Q: What surface does the binder cover on its target, the plant LYR motif-containing protein 2?

A: An almost entirely helical one, where hydrophobic side chains lie among charged and polar ones. The binder is an antibody Fv. Nothing here is measured: the structures and all effects on binding are a model's predictions.

Q: Here is the target sequence: MDLQGFLLRARVLKLYRQALRAARKAPHDSRAELKQVIRQEMETNRDCKDRQKIRFLISEGTERLKGLTEMLGMQGHC

And here is the starting design: VH: QVQLQESGPGLVKPSQTLSLTCTVSGYSSYLLVGWNWIRQHPGKGLEWIGYIKFFGITNYNPSLKSRVTISRDTSKNQFSLKLSSVTAADTAVYYCARRFFMLDYWGQGTLVTVSS VL: DVVMTQSPLSLPVTLGQPASISCRSSQSLDRGDGFSALEWFQQRPGQSPRLLIYGSYLRASGVPDRFSGSGSGTDFTLKISRVEAEDVGVYYCYQGFSGPHTFGQGTKLEIK

The two are predicted to dock like this:
């Protein structure tokens, strides 16, 4: 595994941990389902070796996490 | 493997409401995906109708927005399309499709004919 | 609305020869992350559309490597390096990035 592949894998794991932390802020009725979705996305893509596909998934995941965090913040005001 | 299947009446009379259901199988509920309806007129190209997302967020093609409702049963792996006041121009094959990051799963399509 | 314009609309090709399909968008599809929000679909006769390419050049799972995508901004190309009989069908470009999601008109690929 070269250095770029190692660094990309580390970024994926970091994003995954951040997504799980954000999911803990969800209403208790939704937490298990959100964690399941996040885990399923990681399992679906865990064996991907294509660096460009990994970069695409990181970029999409980052935007989805940002959107999720904003929605959960809005629910917290209710 | 995720599978999507459209169901509903194949023949609808003008001015009535077209109603279709998409059943998602082989997978549990996906809260973060967009559930899309897309149609294809006979011998022509594809037209996006709209989607529904997590928390019931919908987005509709402006050309159809006044006549379209997309809904989802949060307790089921189903989502539905209603298109009101149909005419012959609404005759098409209707597809449901999943979009997580891209439109990666499509149903087999169901033909709906609008005829007197 | 983002208008997606394909060329050619009809593409007769000899088996084993390359094929090239162009798609132009009326607005940039640059995402700001180095990818373009452009997807290509294949619809074989009597079948549903099938995802071939996403991010303008990334092949979807199970898509043969004779299919390749390229381009950025407003100009995109789908290439088939060596056309096979199973490649007959209609090819669509698509964007779900800005405004209502839109498809190109389709390019019908036929074996001559």
């Amino acid at each position: 595994m070269d250095l770029q592949g190692f660094l990309l894998r580390a970024r994926v794991l970091k994003l995954y941990r951040q997504a799980l932390r954000a999911a803990r802020k969800a209403p208790h009725d939704s937490r298990a389902e959100l964690k399941q979705v996040i885990r399923q996305e990681m399992e679906t893509n865990r064996d991907c070796k294509d660096r460009q596909k990994i970069r695409f998934l990181i970029s999409e995941g980052t935007e989805r996490l940002k959107g999720l965090t904003e929605m959960l913040g809005m629910q917290g005001h209710c | 493997q995720v599978q999507l299947q459209e169901s509903g009446p194949g023949l609808v009379k003008p001015s009535q409401t077209l109603s279709l259901t998409c059943t998602v199988s082989g997978y549990s509920s996906y809260l973060l995906v967009g559930w899309n309806w897309i149609r294809q007129h006979p011998g022509k190209g594809l037209e996006w109708i709209g989607y529904i997302k997590f928390f019931g967020i919908t987005n509709y093609n402006p050309s159809l927005k006044s006549r379209v409702t997309i809904s989802r049963d949060t307790s089921k792996n189903q989502f539905s399309l209603k298109l009101s006041s149909v005419t012959a121009a609404d005759t098409a094959v209707y597809y449901c499709a999943r979009r997580f990051f891209m439109l990666d799963y499509w149903g087999q399509g169901t033909l709906v004919t609008v005829s007197s | 609305d983002v208008v997606m314009t394909q060329s050619p609309l009809s593409l007769p090709v000899t088996l084993g020869q390359p094929a090239s399909i162009s798609c132009r968008s009326s607005q940039s599809l640059d995402r700001g992350d180095g990818f373009s929000a452009l997807e290509w679909f294949q619809q074989r006769p009597g079948q549903s559309p099938r995802l071939l390419i996403y991010g303008s050049y990334l092949r979807a799972s199970g898509v043969p490597d004779r299919f390749s995508g390229s381009g950025s901004g407003t100009d995109f190309t789908l290439k088939i390096s060596r056309v096979e009989a199973e490649d007959v069908g209609v090819y669509y470009c698509y964007q779900g990035f800005s405004g209502p999601h839109t498809f190109g008109q389709g390019t019908k690929l036929e074996i001559k």

How do they meet?

A: With each chain numbered sequentially rather than by an antibody scheme, the heavy chain lies against target Glu33 to Glu41 and reaches across to Leu57, Arg64 and Met71. The light chain covers target Gln52 to Glu60. Each candidate is compared with the incumbent, the best design so far.

Q: What happens with heavy Ile57Thr?

A: It comes out level in the prediction, so the incumbent stays. This CDR-H2 isoleucine only grazes target Met71, and threonine has no lasting contact. So marginal a touch probably contributes little.

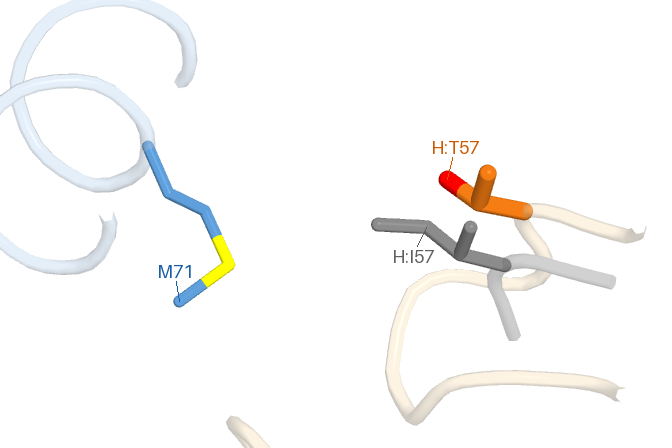
Heavy Ile57Thr near target Met71, with the old side chain in gray, the new one in orange and target residues in blue. These views use one predicted model apiece and draw its polar contacts as dashes; the description keeps to bonds found in a majority of the models.

Q: And light Leu58Ile?

A: That candidate falls behind and is dropped. In CDR-L2, the leucine rests against target Gln52, Lys53 and Phe56. Isoleucine is equally large and greasy but branches closer to the backbone, which may spoil the fit. Its pose is too uncertain to read contacts from.

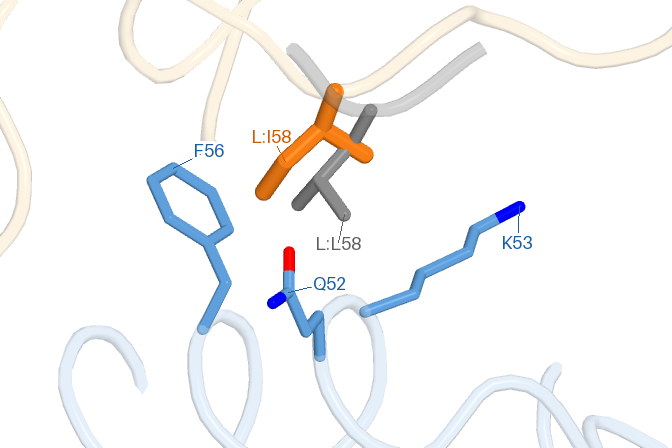
Light Leu58Ile with target Gln52, Lys53 and Phe56.

Q: What about light Leu58Tyr?

A: The prediction puts it far behind, and leucine stays. Again there is no dependable pose. A ring may be too bulky for the space beside target Gln52, Lys53 and Phe56. Both substitutions suggest that shape matters here as well as hydrophobicity.

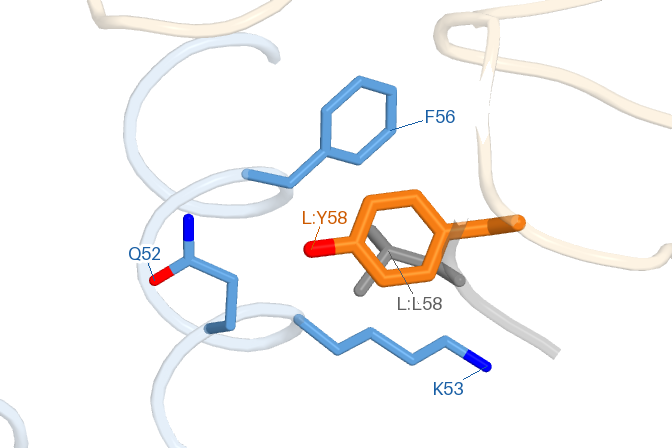
Light Leu58Tyr with target Gln52, Lys53 and Phe56.

Q: How does heavy Gly34Asp + heavy Phe55Thr + heavy Phe100Leu + light Ser56Gly fare?

A: It comes out ahead and becomes the incumbent. In CDR-H1, where glycine has no stable contact, heavy Asp34 brings a negative charge just within reach of the target's positive Arg64. Heavy Thr55 in CDR-H2 keeps phenylalanine's contact with target Met71 but gives up Gln75. Heavy Leu100 in CDR-H3, like the ring it replaces, lies against target Glu41 and hydrogen-bonds to Arg64 through its backbone. Light position 56 in CDR-L2 has no settled contact either way. The charge pairing is a plausible benefit, but the substitutions arrive together, so none can take the credit.

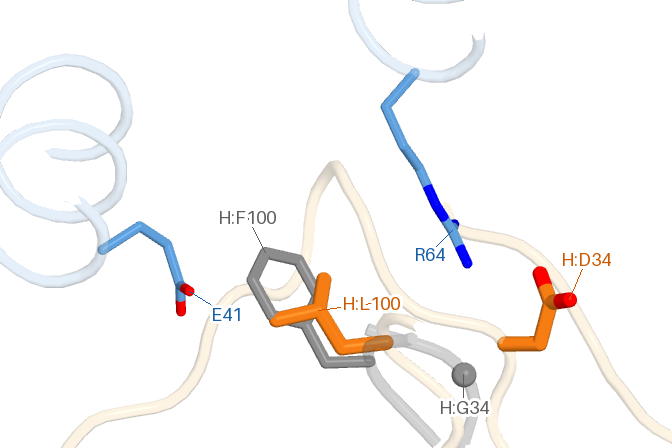
Heavy Phe100Leu + heavy Gly34Asp with target Glu41 and Arg64.

Q: What does light Arg31Lys do?

A: The prediction is a tie, and arginine is kept. This CDR-L1 residue forms a salt bridge with target Glu60 and leans on Phe56. Lysine keeps the bridge but loses the ring contact, while heavy Phe101 picks up target Gly61. Either positive side chain seems to serve.

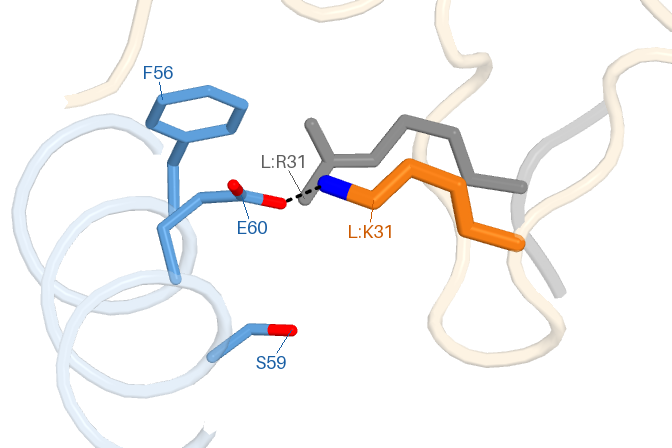
Light Arg31Lys with target Phe56, Ser59 and Glu60.

Q: And heavy Tyr30Ile?

A: This one moves ahead in the prediction and is carried forward. The CDR-H1 tyrosine merely brushes target Glu33, and isoleucine makes no persistent contact. Elsewhere, heavy Phe54 gains contact with target Gly67, so the benefit may be indirect, through how the neighboring loops settle.

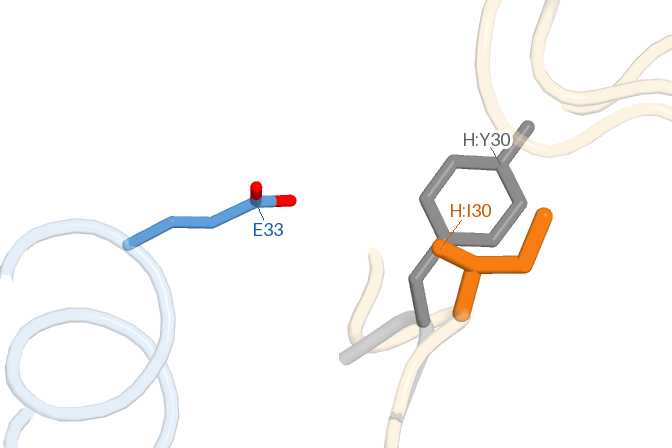
Heavy Tyr30Ile near target Glu33.

Q: What comes of heavy Tyr27Ser?

A: It draws level with the incumbent, which keeps its place. The CDR-H1 tyrosine lies against target Gln36 and Gln40, whereas serine hydrogen-bonds to Gln40. Glutamine offers both a surface to rest on and a polar tip, so one interaction may compensate for the other.

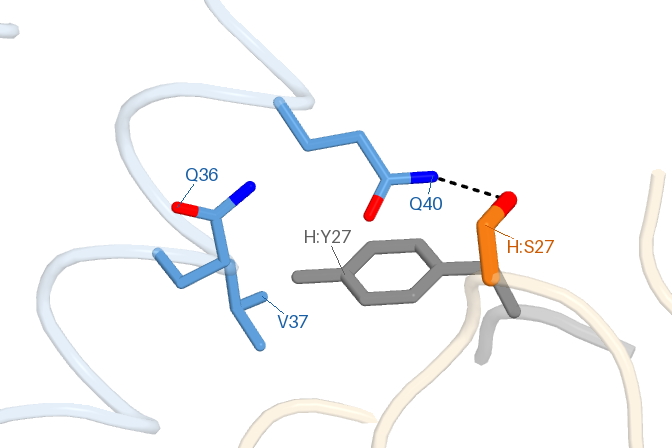
Heavy Tyr27Ser with target Gln36, Val37 and Gln40.

Q: How about light Phe35Trp?

A: It lands far behind in the prediction and is discarded. The CDR-L1 phenylalanine nestles against target Gln52, Arg55 and Phe56. Tryptophan's larger double ring may not fit there, though the model cannot place this candidate reliably enough to show a clash.

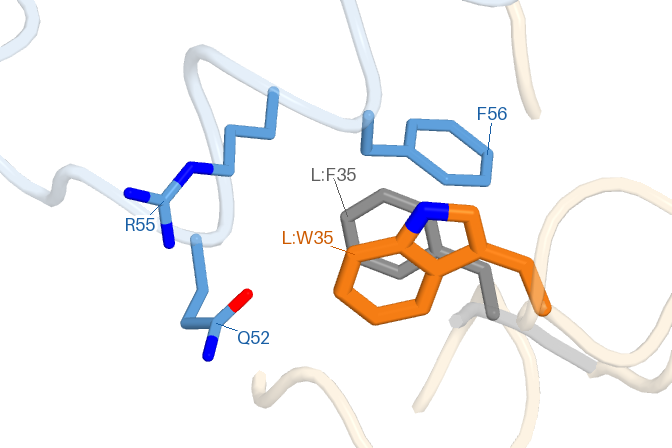
Light Phe35Trp with target Gln52, Arg55 and Phe56.

Q: What is the result of heavy Trp35Gly?

A: It comes out far ahead and takes over as incumbent. Neither residue at this CDR-H1 position holds a contact with the target, so contacts do not explain the gain. Removing a bulky ring and adding backbone freedom might let the loop sit better, but that is conjecture.

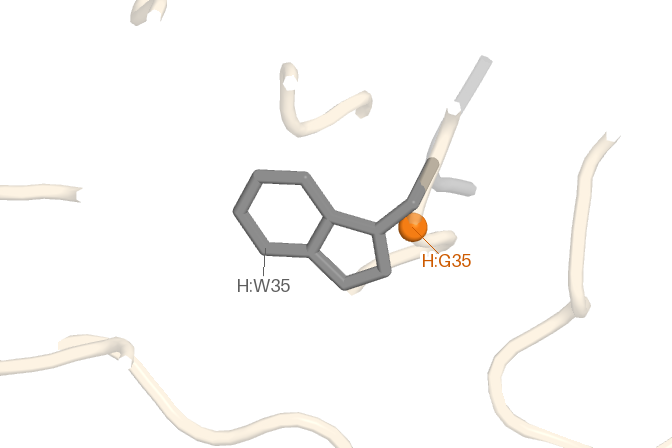
Heavy Trp35Gly, with no target residue near enough to draw.

Q: And heavy Phe54Tyr?

A: The prediction barely separates it from the incumbent, so phenylalanine remains. Either ring in this CDR-H2 position lies across target Arg64, Gly67 and Leu68, where glycine's lack of a side chain leaves room for a flat group. Tyrosine adds a hydrogen bond to the backbone of target Arg64, perhaps only repaying the cost of taking its hydroxyl out of water.

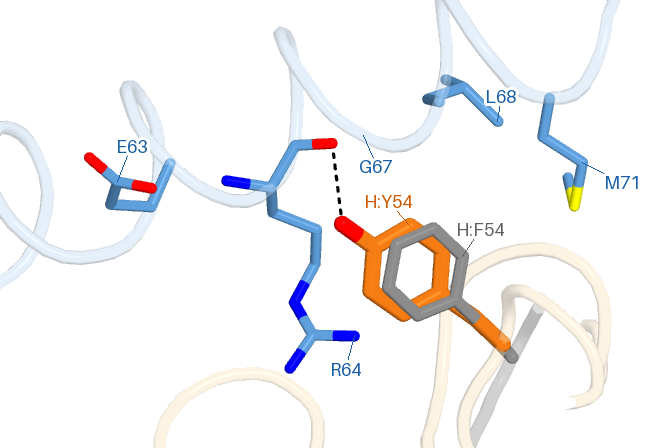
Heavy Phe54Tyr with target Glu63, Arg64, Gly67, Leu68 and Met71.

Q: What does light Arg31Lys do on the present incumbent?

A: It comes out even again and is not adopted. Lysine preserves the salt bridge to target Glu60 and loses Phe56. Heavy Phe101 now meets target Phe56 and heavy Leu31 meets target Met71, but light Asp33 sits near the like charge of target Glu60. These shifts may offset one another.

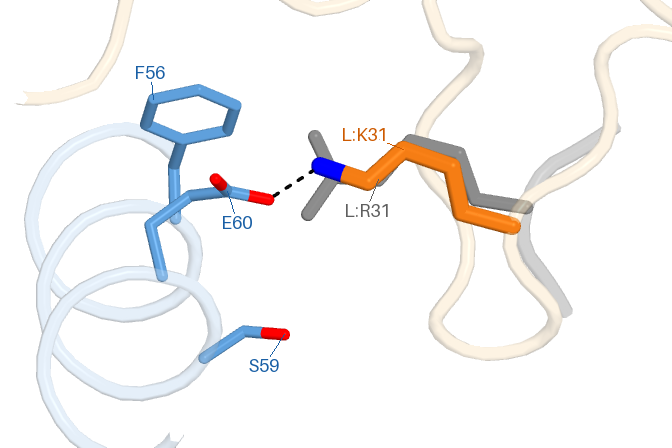
Light Arg31Lys beside target Phe56, Ser59 and Glu60.

Q: How does heavy Arg98Leu compare?

A: It trails in the prediction, so arginine stays. This CDR-H3 arginine only skims target Glu41, and leucine has no regular contact, but the effects spread. Heavy Asp34, which forms a salt bridge with target Arg64 in the incumbent, loses it. Heavy Phe54 also leaves Arg64, and heavy Leu100 comes off target Glu41. New contacts from heavy Ser28 to target Gln40 and heavy Phe101 to target Arg64 apparently do not compensate.

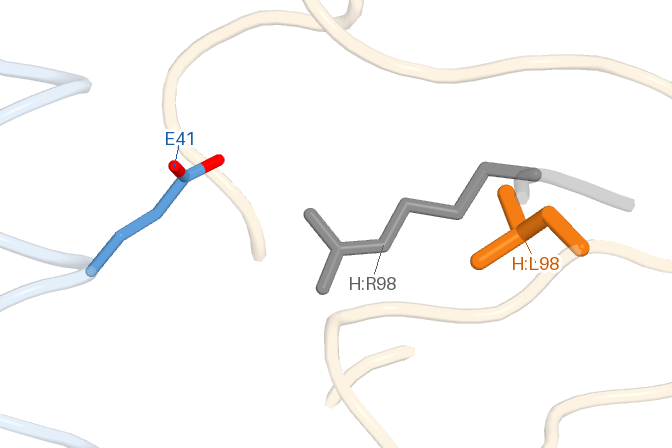
Heavy Arg98Leu near target Glu41.

Q: What about light Asp33Asn?

A: Neither ahead nor behind in the prediction, it leaves the incumbent in place. Both side chains hydrogen-bond from CDR-L1 to target Ser59, so the charge seems dispensable. Target Phe56 gains heavy Phe101 as a partner and loses light Arg31.

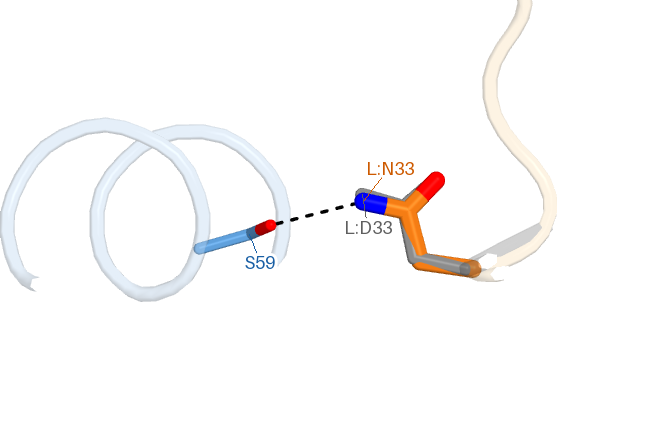
Light Asp33Asn with target Ser59.

Q: And heavy Arg98Ser?

A: The candidate comes out behind and is set aside. Serine lacks arginine's faint contact with target Glu41. The bridge from heavy Asp34 to target Arg64 goes again, and heavy Phe54 loses target Arg64 and Gly67, although heavy Tyr27 gains target Val37. Since a greasy and a small polar replacement break the same bridge, heavy Arg98 probably helps organize the loops around target Arg64.

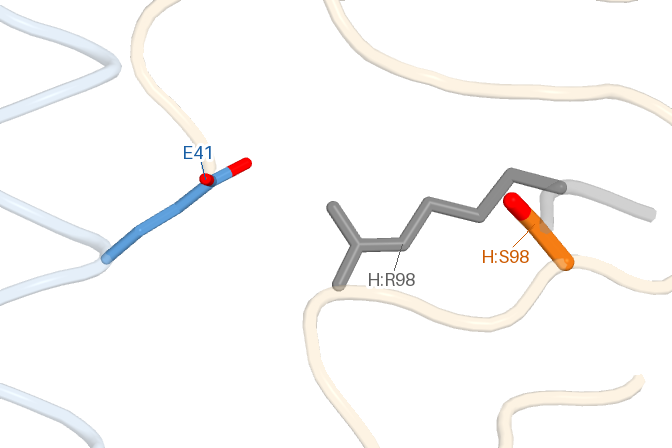
Heavy Arg98Ser near target Glu41.

Q: What follows from heavy Leu32Gln?

A: The prediction places it behind, and leucine is retained. From CDR-H1, leucine fits against a hydrophobic patch of target Leu34, Val37 and Leu68. Glutamine keeps the backbone hydrogen bond to target Arg64 but loses that packing, despite a new contact between heavy Phe101 and Arg64. A polar amide is likely a poor partner for this patch.

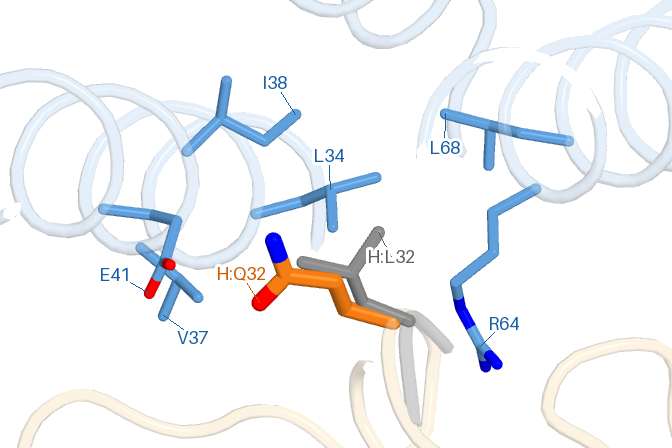
Heavy Leu32Gln with target Leu34, Val37, Ile38, Glu41, Arg64 and Leu68.

Q: Which design is best overall?

A: The one carrying heavy Tyr30Ile + Gly34Asp + Trp35Gly + Phe55Thr + Phe100Leu, together with light Ser56Gly. It comes out far ahead of the start, with a confidently predicted interface.

Its sequence is: VH: QVQLQESGPGLVKPSQTLSLTCTVSGYSSILLVDGNWIRQHPGKGLEWIGYIKFTGITNYNPSLKSRVTISRDTSKNQFSLKLSSVTAADTAVYYCARRLFMLDYWGQGTLVTVSS VL: DVVMTQSPLSLPVTLGQPASISCRSSQSLDRGDGFSALEWFQQRPGQSPRLLIYGGYLRASGVPDRFSGSGSGTDFTLKISRVEAEDVGVYYCYQGFSGPHTFGQGTKLEIK

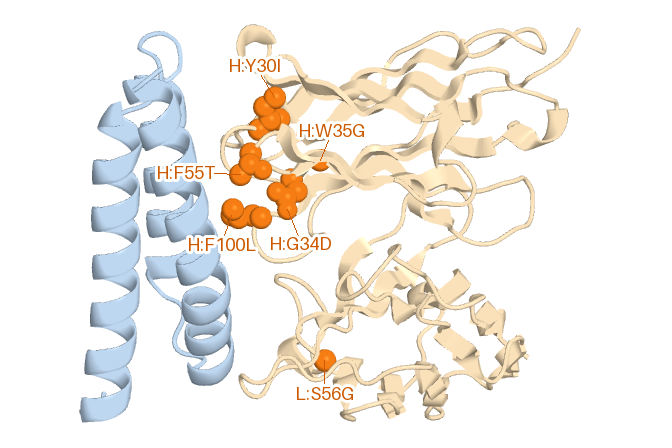
The final complex, with the target in pale blue, the binder in pale orange and side chains that differ from the start as orange spheres.

Q: So what does this target want from a binder?

A: On the heavy side, the predictions favor hydrophobic Leu32 against target Leu34, Val37 and Leu68, and phenylalanine or tyrosine at heavy 54 over target Gly67. Target Arg64 is a hub, taking backbone hydrogen bonds from heavy Leu32 and Leu100 and a salt bridge from heavy Asp34, apparently supported by heavy Arg98. Isoleucine at heavy 30 and, especially, glycine at heavy 35 are preferred to the original rings, though neither holds a target contact.

Around target Phe56, the predictions favor light Phe35 and Leu58, with light Tyr54 and heavy Met102 completing the packing. Polar partners allow more choice: arginine or lysine at light 31 for target Glu60, aspartate or asparagine at light 33 for target Ser59, and tyrosine or serine at heavy 27 for target Gln40. The predictions argue against enlarging light Phe35, changing the shape of light Leu58, making heavy Leu32 polar, or removing heavy Arg98 just because it makes so little direct contact.